# Reading an IscR minibinder through its substitutions

The target was the bacterial HTH-type transcriptional regulator IscR.

Target sequence: MLKPPKKMALAVEAVVDIAFHGAANPVQSQDIARRLGLPRRYLEQVMQQLVRAGILRGVRGPRGGYRLARERRRITVGEILRVLAGQEEEGGAPPASGSALGREVMAPLWQSIESEAMHRLDAITIEDLCVEAERKGLESESRAHVDFVI

Starting minibinder sequence: GDKEELKLAKKALKAAKKAYKKFKKYAEKNLHKYSAEELELMVDAVQDLQMEIYELAFNANTQEIIDTYFDIVDVLYDMQNILLEAWDKAQ

Structure prediction before any mutation:
């Protein structure tokens, strides 16, 4: 069964957490860490990668924290995974063996599977995941406040 | 090199811990005297320094250097929490 690496899965969850809970105010890292059950230091490493990639934005000051850098409907699961896969190493299957079989048969197979998976993940937005969370009955910590303003 | 960077990072960590101890004692007696606006500027300064350290950690070549930088960030985070507590009271 294929699963994303833990770091990548947590990165997606952190972005969804910020989008879901941060409608009114930036989301602080200690709150994300509390909700996800993670050490803050580990979360910060992931968050800073996402800031450098332009997916998240830091907000300074006592009321600061993290926000999405783009609208949640314009951020995809696939792009988050690519950020965590590495900035200097193009994503994809491990390098093929030095054999002709490895290069000509196995590498294309793995690349085809990865390409199909990434196409599906590129079609899933953070908004899709927030809508699904609402359908499952999850409540945003900030939602009641926003409802009164509208 | 990496060896020199590690030595500088560890020196900075020692300095940060010493500064934190002095700051904590100062804060216990004095932070209530500052306005919320003044405390916001202090929080901004600490967060700016955190961002500089994150940049160094991102570019570091060894896990030992990265870990040392994050130890510094933890010290700065503790400073920030003291400032945030005072800021909350000043509102």
């Amino acid at each position: 069964m294929l699963k994303p690496p833990k770091k990548m899965a947590l990165a997606v969850e952190a972005v969804v957490d910020i989008a879901f809970h941060g409608a009114a105010n930036p989301v602080q890292s200690q709150d994300i860490a509390r909700r996800l059950g993670l050490p803050r230091r580990y979360l910060e490493q992931v968050m800073q990668q996402l800031v450098r990639a332009g997916i998240l934005r830091g907000v300074r000051g006592p009321r600061g924290g993290y926000r999405l850098a783009r609208e949640r409907r314009r951020i995809t699961v696939g792009e988050i995974l690519r950020v965590l896969a590495g900035q200097e190493e193009e994503g994809g299957a491990p390098p093929a063996s030095g054999s002709a079989l490895g290069r000509e048969v196995m590498a294309p197979l793995w690349q085809s599977i990865e390409s199909e998976a990434m196409h599906r993940l590129d079609a899933i937005t953070i908004e899709d995941l927030c809508v699904e969370a609402e359908r499952k009955g999850l409540e945003s910590e900030s939602r009641a406040h926003v409802d009164f303003v509208i | 090199g990496d060896k020199e960077e590690l030595k500088l990072a560890k020196k900075a960590l020692k300095a940060a811990k010493k500064a934190y101890k002095k700051f904590k004692k100062y804060a216990e007696k004095n932070l209530h005297k500052y306005s919320a606006e003044e405390l916001e500027l202090m929080v901004d300064a600490v967060q700016d320094l955190q961002m500089e350290i994150y940049e160094l950690a991102f570019n570091a070549n060894t896990q030992e250097i990265i870990d040392t930088y994050f130890d510094i960030v933890d010290v700065l985070y503790d400073m920030q929490n003291i400032l945030l507590e005072a800021w909350d009271k000043a509102q």

All the structures and shifts in binding described here came from computation, and none was measured.

## Mutant 1: Val43→Lys, Phe58→Arg, Phe70→Leu

For the binder in complex with IscR, combining Val43→Lys, Phe58→Arg and Phe70→Leu was predicted to reduce affinity. On the binder's second helix, Val43 had rested against target Gly61 and Pro62, and Phe58 against target Arg52 and Gln87. On its third, Phe70 had met target Arg41 and Gln45.

The mutant could not be placed reliably. Added positive charge may have suited this arginine-rich surface poorly, though no single substitution could be blamed. The starting design remained the current lead.

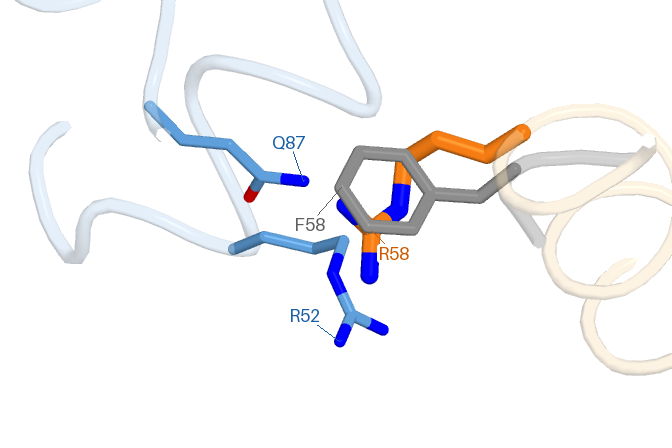
Phe58→Arg overlaid on the earlier pose, with the old side chain in gray, the new one in orange, and target Arg52 and Gln87 in blue. Each close-up shows one of several predicted models, with close polar atoms joined by dashes; a bond that most other predictions lack is treated as absent in the text.

## Mutant 2: Leu84→Phe

Leu84→Phe seemed to leave predicted affinity for the target lower. Leu84, on binder helix 3, had leaned against target Pro62, and the replacement gave no trustworthy bound structure. Both side chains are hydrophobic, so the ring may simply have been too bulky beside this target loop.

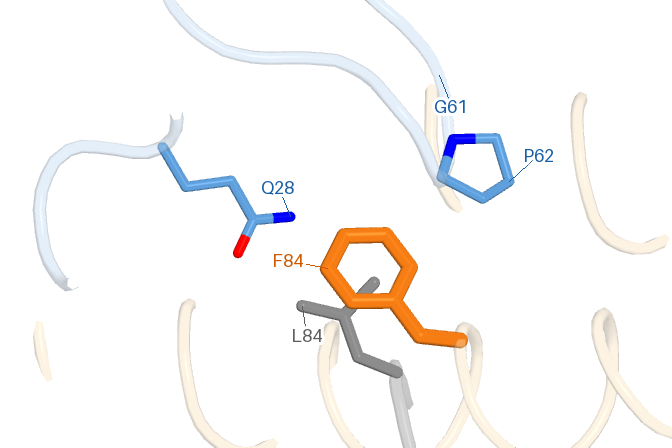
Leu84→Phe beside target Gln28, Gly61 and Pro62.

## Mutant 3: Val43→Phe, Glu55→Ala

With Val43→Phe and Glu55→Ala, the binder's modelled grip loosened. Its Val43 had fitted against target Gly61 and Pro62, while its Glu55 had formed a salt bridge with target Arg52. The new arrangement was uncertain, but crowding at the loop, loss of the charge pair, or both could have been responsible.

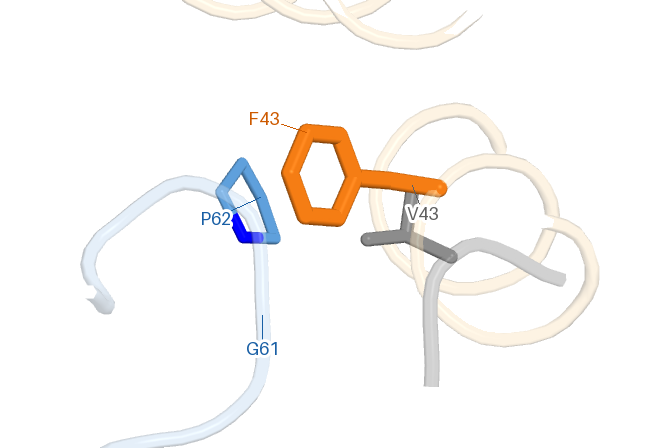
Val43→Phe next to target Gly61 and Pro62.

## Mutant 4: Gln47→Lys, Tyr54→Lys

Pairing Gln47→Lys with Tyr54→Lys was computed to be an affinity-reducing change. On binder helix 2, Gln47 had hydrogen-bonded to the backbone of target Gly61. Binder Tyr54 had lain against target Glu44 and Gln48, hydrogen-bonding to the glutamate. No dependable complex emerged, and flexible lysines may have been poor stand-ins for the amide and the ring.

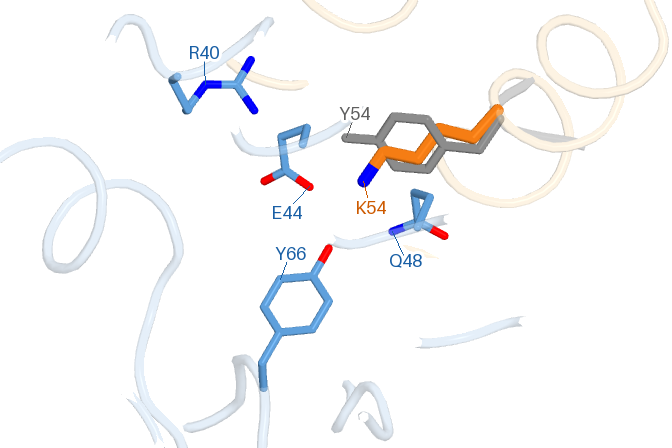
Tyr54→Lys superimposed on the earlier pose, among target Arg40, Glu44, Gln48 and Tyr66.

## Mutant 5: Asp44→Tyr

It appeared that Asp44→Tyr left predicted affinity higher. On binder helix 2, the aspartate had made a salt bridge with target Arg60 and a hydrogen bond to the backbone of target Gly61. Tyrosine gave these up and lay against both residues, while binder Phe70 lost touch with target Arg41.

A broad ring can cover an arginine side chain and the exposed backbone at a glycine, which plausibly outweighed the charge pair. This mutant became the current lead.

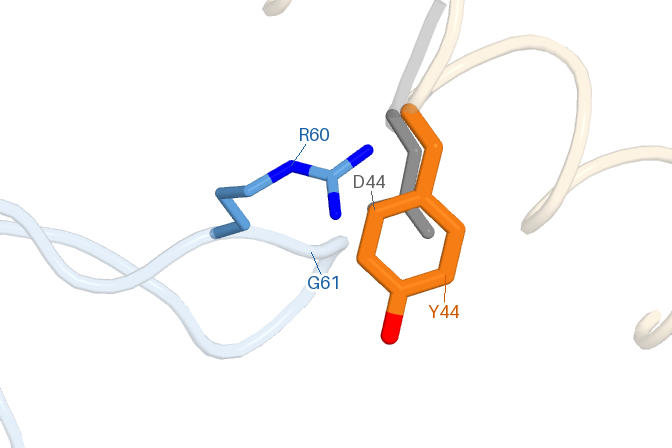
Asp44→Tyr with target Arg60 and Gly61.

## Mutant 6: Tyr54→Ile, Asp67→Glu, Tyr77→Lys

The predicted hold on IscR slackened with Tyr54→Ile, Asp67→Glu and Tyr77→Lys. In the current lead, Tyr54 had hydrogen-bonded to target Glu44, and Asp67 had paired with target Arg41. Binder Tyr77 had touched target Arg40 and hydrogen-bonded to target Gln30. Removing the aromatic rings may have been costly, but without a credible pose the cause stayed open.

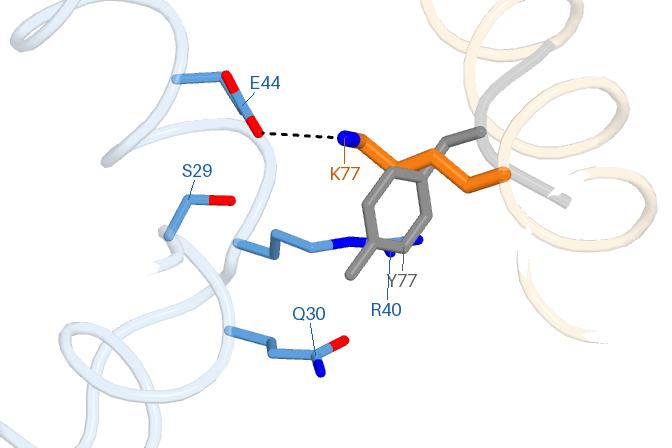
Tyr77→Lys near target Ser29, Gln30, Arg40 and Glu44.

## Mutant 7: Asn59→Lys, Phe70→Tyr

In the modelled complex, Asn59→Lys with Phe70→Tyr was an affinity-enhancing change. Binder position 59, on helix 2, made no lasting target contact before or after. Binder Phe70 had been touching only target Gln45, whereas tyrosine also reached Arg41 and Glu44 on the same target helix.

That wider footprint was the likelier explanation, although the substitutions were not tested separately. Both were carried forward.

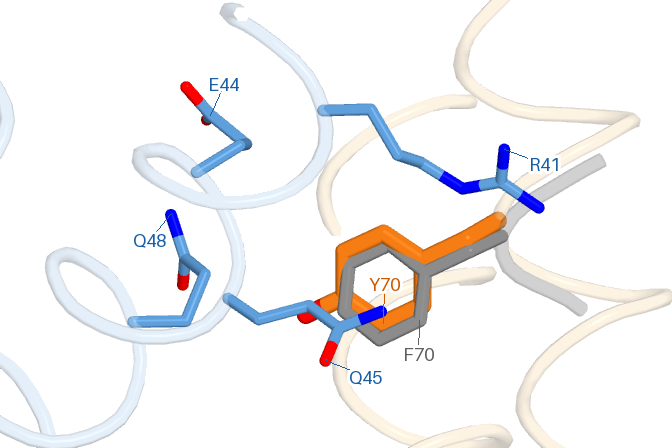
Phe70→Tyr alongside target Arg41, Glu44, Gln45 and Gln48.

## Mutant 8: Glu55→His

Glu55→His seemed to leave computed affinity far lower. The binder's glutamate had formed a salt bridge with target Arg52, and histidine found no stable partner. Histidine is mostly neutral at physiological pH, so this lone substitution suggested that a well-placed negative charge mattered here.

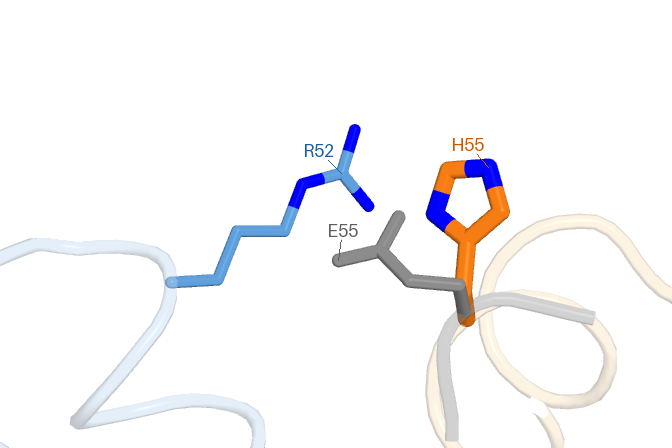
Glu55→His and target Arg52.

## Mutant 9: Glu40→Asp

The expected grip of the Glu40→Asp mutant loosened sharply. In the current lead, Glu40 on helix 2 had rested against target Pro62, and the mutant had no convincing bound arrangement. Aspartate keeps the charge but is one methylene shorter, pointing to reach or packing surface as the missing property.

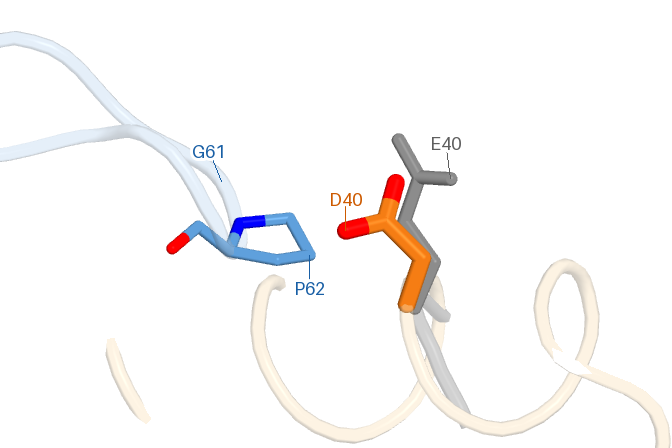
Glu40→Asp laid over the earlier pose, beside target Gly61 and Pro62.

## Mutant 10: Asp74→Met

For the bound minibinder, Asp74→Met was predicted to enhance affinity. On binder helix 3, aspartate had formed salt bridges with target Arg40 and Arg41. Methionine instead nestled against both arginines and target Glu44. It may have covered their hydrocarbon stems while removing repulsion from the glutamate.

Elsewhere, binder Tyr44 gained a backbone hydrogen bond with target Arg60, and binder Tyr70 reached target Gln48. Binder Tyr77 switched its hydrogen bond from target Gln30 to target Glu44. This mutant took over as the current lead.

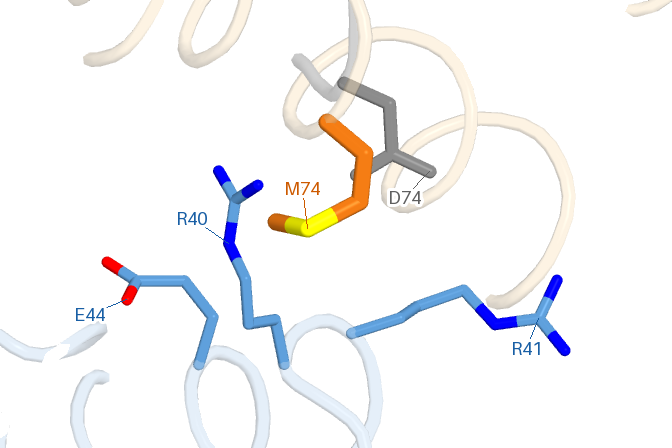
Asp74→Met among target Arg40, Arg41 and Glu44.

## Mutant 11: Gln47→Asn, Phe58→Thr

Together, Gln47→Asn and Phe58→Thr appeared to leave predicted affinity much lower. Binder Gln47 had lain along target Arg60 and Gly61, hydrogen-bonding to the glycine backbone, and binder Phe58 had covered target Arg52. The smaller replacements may have fallen short of these partners, though the mutant's position was too uncertain to tell.

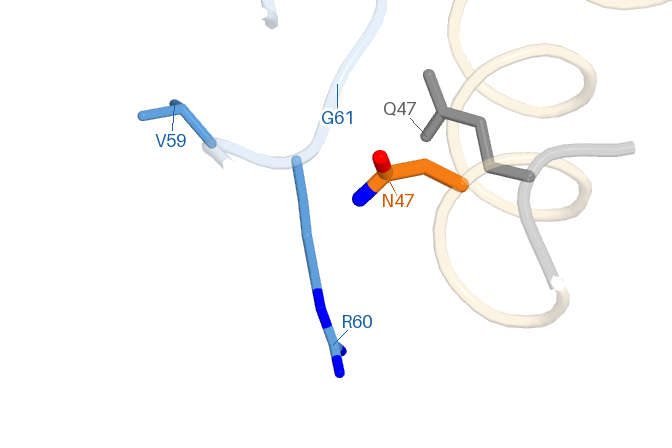
Gln47→Asn by target Val59, Arg60 and Gly61.

## Mutant 12: Gly1→Ser, Tyr77→Phe, Leu84→Val

With Gly1→Ser, Tyr77→Phe and Leu84→Val, the modelled grip tightened. The binder's first residue had no persistent target contact in either form, and its Val84 kept leucine's contact with target Pro62. Binder Phe77 lost the hydrogen bond to target Glu44 but still touched that residue and now met target Arg40. Binder Asp67 also gained a hydrogen bond to target Gln45.

The tyrosine hydroxyl thus looked dispensable, although the gain could not be assigned to one substitution. All three entered the current lead.

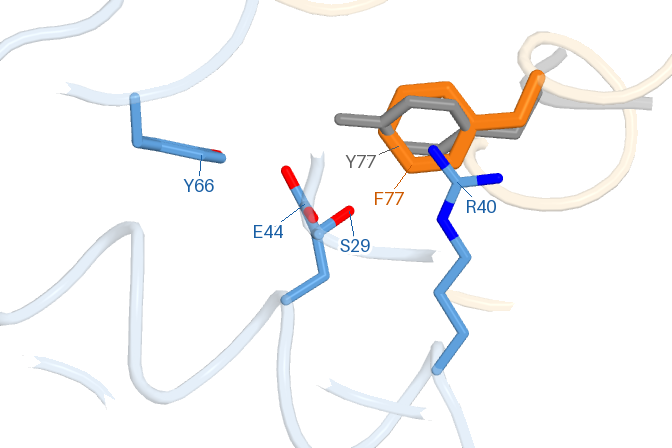
Tyr77→Phe with target Ser29, Arg40, Glu44 and Tyr66.

## Mutant 13: Val43→Gln

Val43→Gln was computed to be a strongly affinity-reducing change. The binder's valine had touched target Gly61 and Pro62, but glutamine kept only the proline, and binder Tyr70 lost contact with target Gln48. Together with the earlier lysine and phenylalanine mutants, this suggested that the loop suited a compact, nonpolar neighbour here.

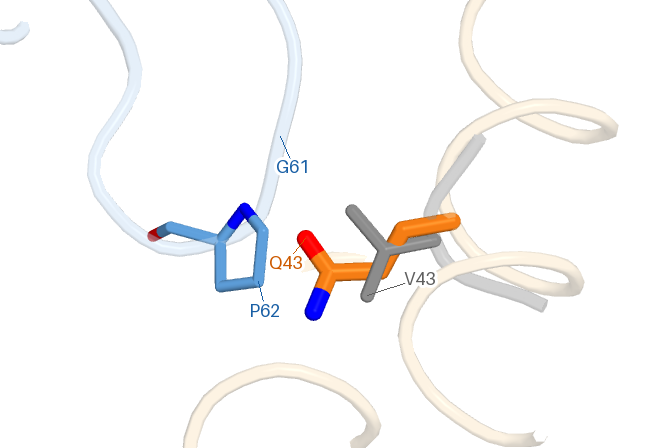
Val43→Gln beside target Gly61 and Pro62.

## Mutant 14: Met74→Arg, Gln91→Met

It seemed that Met74→Arg with Gln91→Met left expected affinity far lower. Binder Met74 had sat against target Arg40, Arg41 and Glu44, whereas the binder's terminal Gln91 had only grazed target Arg63. No reliable complex was obtained. Repulsion between the new arginine and the target's own was a reasonable but unproven explanation.

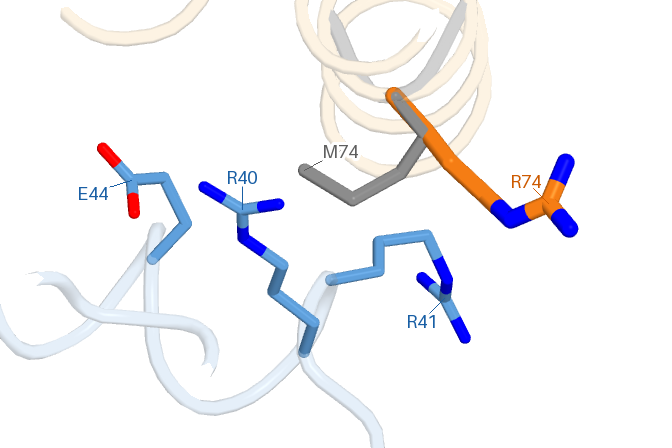
Met74→Arg mapped onto the earlier pose, with target Arg40, Arg41 and Glu44.

## Mutant 15: Asp67→His, Met74→Arg, Phe77→Asn

Under Asp67→His, Met74→Arg and Phe77→Asn, the predicted hold weakened greatly. Along binder helix 3, Asp67 had made a salt bridge with target Arg41 and a hydrogen bond with target Gln45. Binder Met74 and Phe77 had both contacted target Arg40 and Glu44.

How this mutant would sit was unresolved. It removed an acid, added a positive charge and shed hydrophobic surface, any of which could have hurt.

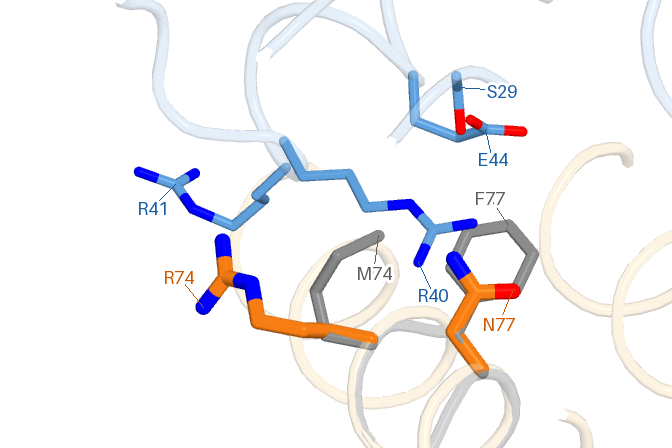
Met74→Arg and Phe77→Asn overlaid on the earlier pose, near target Ser29, Arg40, Arg41 and Glu44.

## Mutant 16: Tyr54→Leu, Glu55→Asp

For the complex, Tyr54→Leu plus Glu55→Asp was predicted to reduce affinity substantially. Binder Leu54 still touched target Gln48 but lost tyrosine's packing and hydrogen bond with target Glu44. Binder Asp55 preserved the salt bridge to target Arg52, while binder Gln63 and Asp67 lost their hydrogen bonds to target Gln45.

The missing tyrosine was the more obvious suspect, but the shorter acid might also have pulled the interface out of alignment.

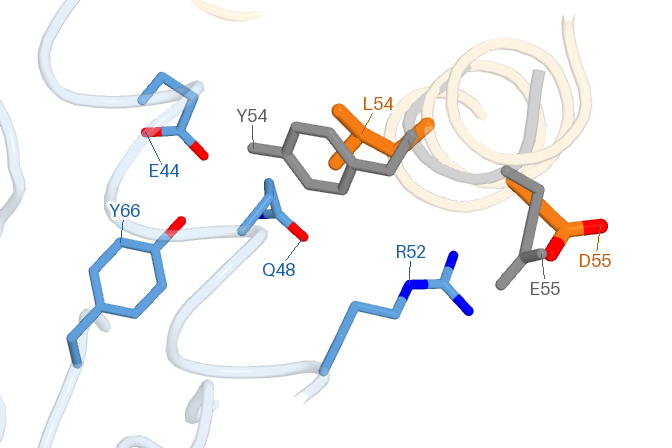
Tyr54→Leu and Glu55→Asp with target Glu44, Gln48, Arg52 and Tyr66.

## Mutant 17: Val73→Phe

Val73→Phe appeared to leave modelled affinity much lower. Valine, on binder helix 3, had made no consistent target contact, whereas phenylalanine reached target Glu44. Binder Tyr54 lost its packing and hydrogen bond with that glutamate and bonded to the backbone of target Gln48 instead. Binder Gln63 lost its hydrogen bond to target Gln45, although binder Asp78 gained a salt bridge with target Arg40.

The added ring probably displaced interactions worth more than those it created.

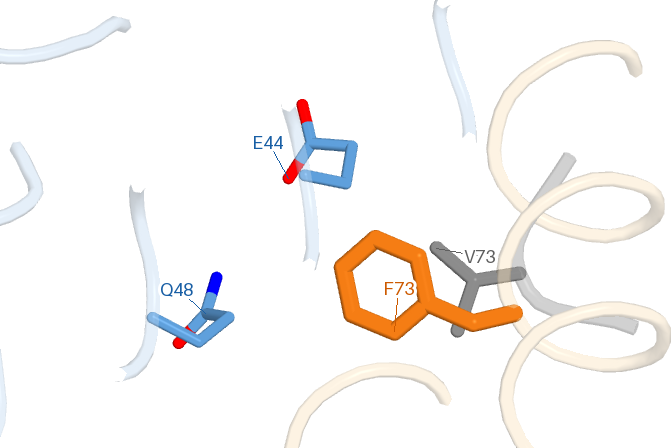
Val73→Phe next to target Glu44 and Gln48.

## The final design

Mutant 12 was the best design overall, predicted to bind far better than the start. It carried Gly1→Ser, Asp44→Tyr, Asn59→Lys, Phe70→Tyr, Asp74→Met, Tyr77→Phe and Leu84→Val, and its interface was modelled with confidence.

Final sequence: SDKEELKLAKKALKAAKKAYKKFKKYAEKNLHKYSAEELELMVYAVQDLQMEIYELAFKANTQEIIDTYYDIVMVLFDMQNILVEAWDKAQ

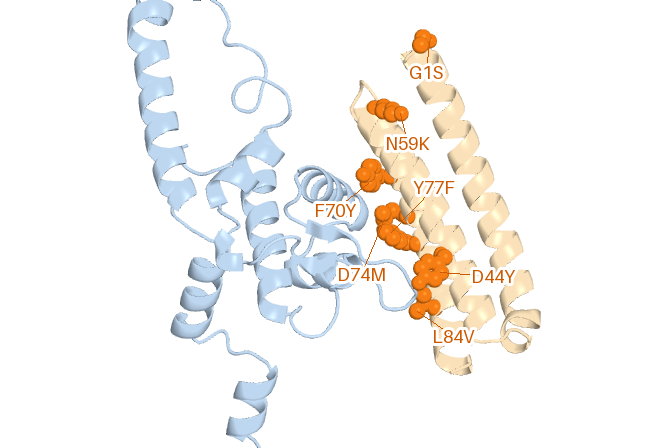
The whole final complex, with IscR in pale blue, the binder in pale orange, and side chains that differ from the start as orange spheres.

## What IscR wanted from a binder

At the target's loop from Arg60 to Arg63, the predictions favored a close fit. On the binder, that meant an aromatic Tyr44, a compact Val43, the reach of Glu40 and a Gln47 able to hydrogen-bond to the target backbone. Binder Val84 and Trp87 also met target Pro62, and binder Asp48 paired with target Arg60, though Trp87 and Asp48 were never varied.

Along the target's helix from Arg40 to Arg52, they favored aromatic or hydrophobic side chains at binder Tyr54, Phe58, Tyr70, Met74 and Phe77, with only methionine supported by a single substitution. Binder acids flanked this patch, with Glu55 facing target Arg52, and Asp67 and Asp71 facing target Arg41. Yet an arginine did not always call for an acid, since trading salt bridges for packing at binder positions 44 and 74 improved predicted affinity.

The predictions disfavored mutants that brought positive charge into the interface, removed the acid at binder position 55, shortened Glu40 or Gln47, or added bulk at binder positions 43, 73 or 84.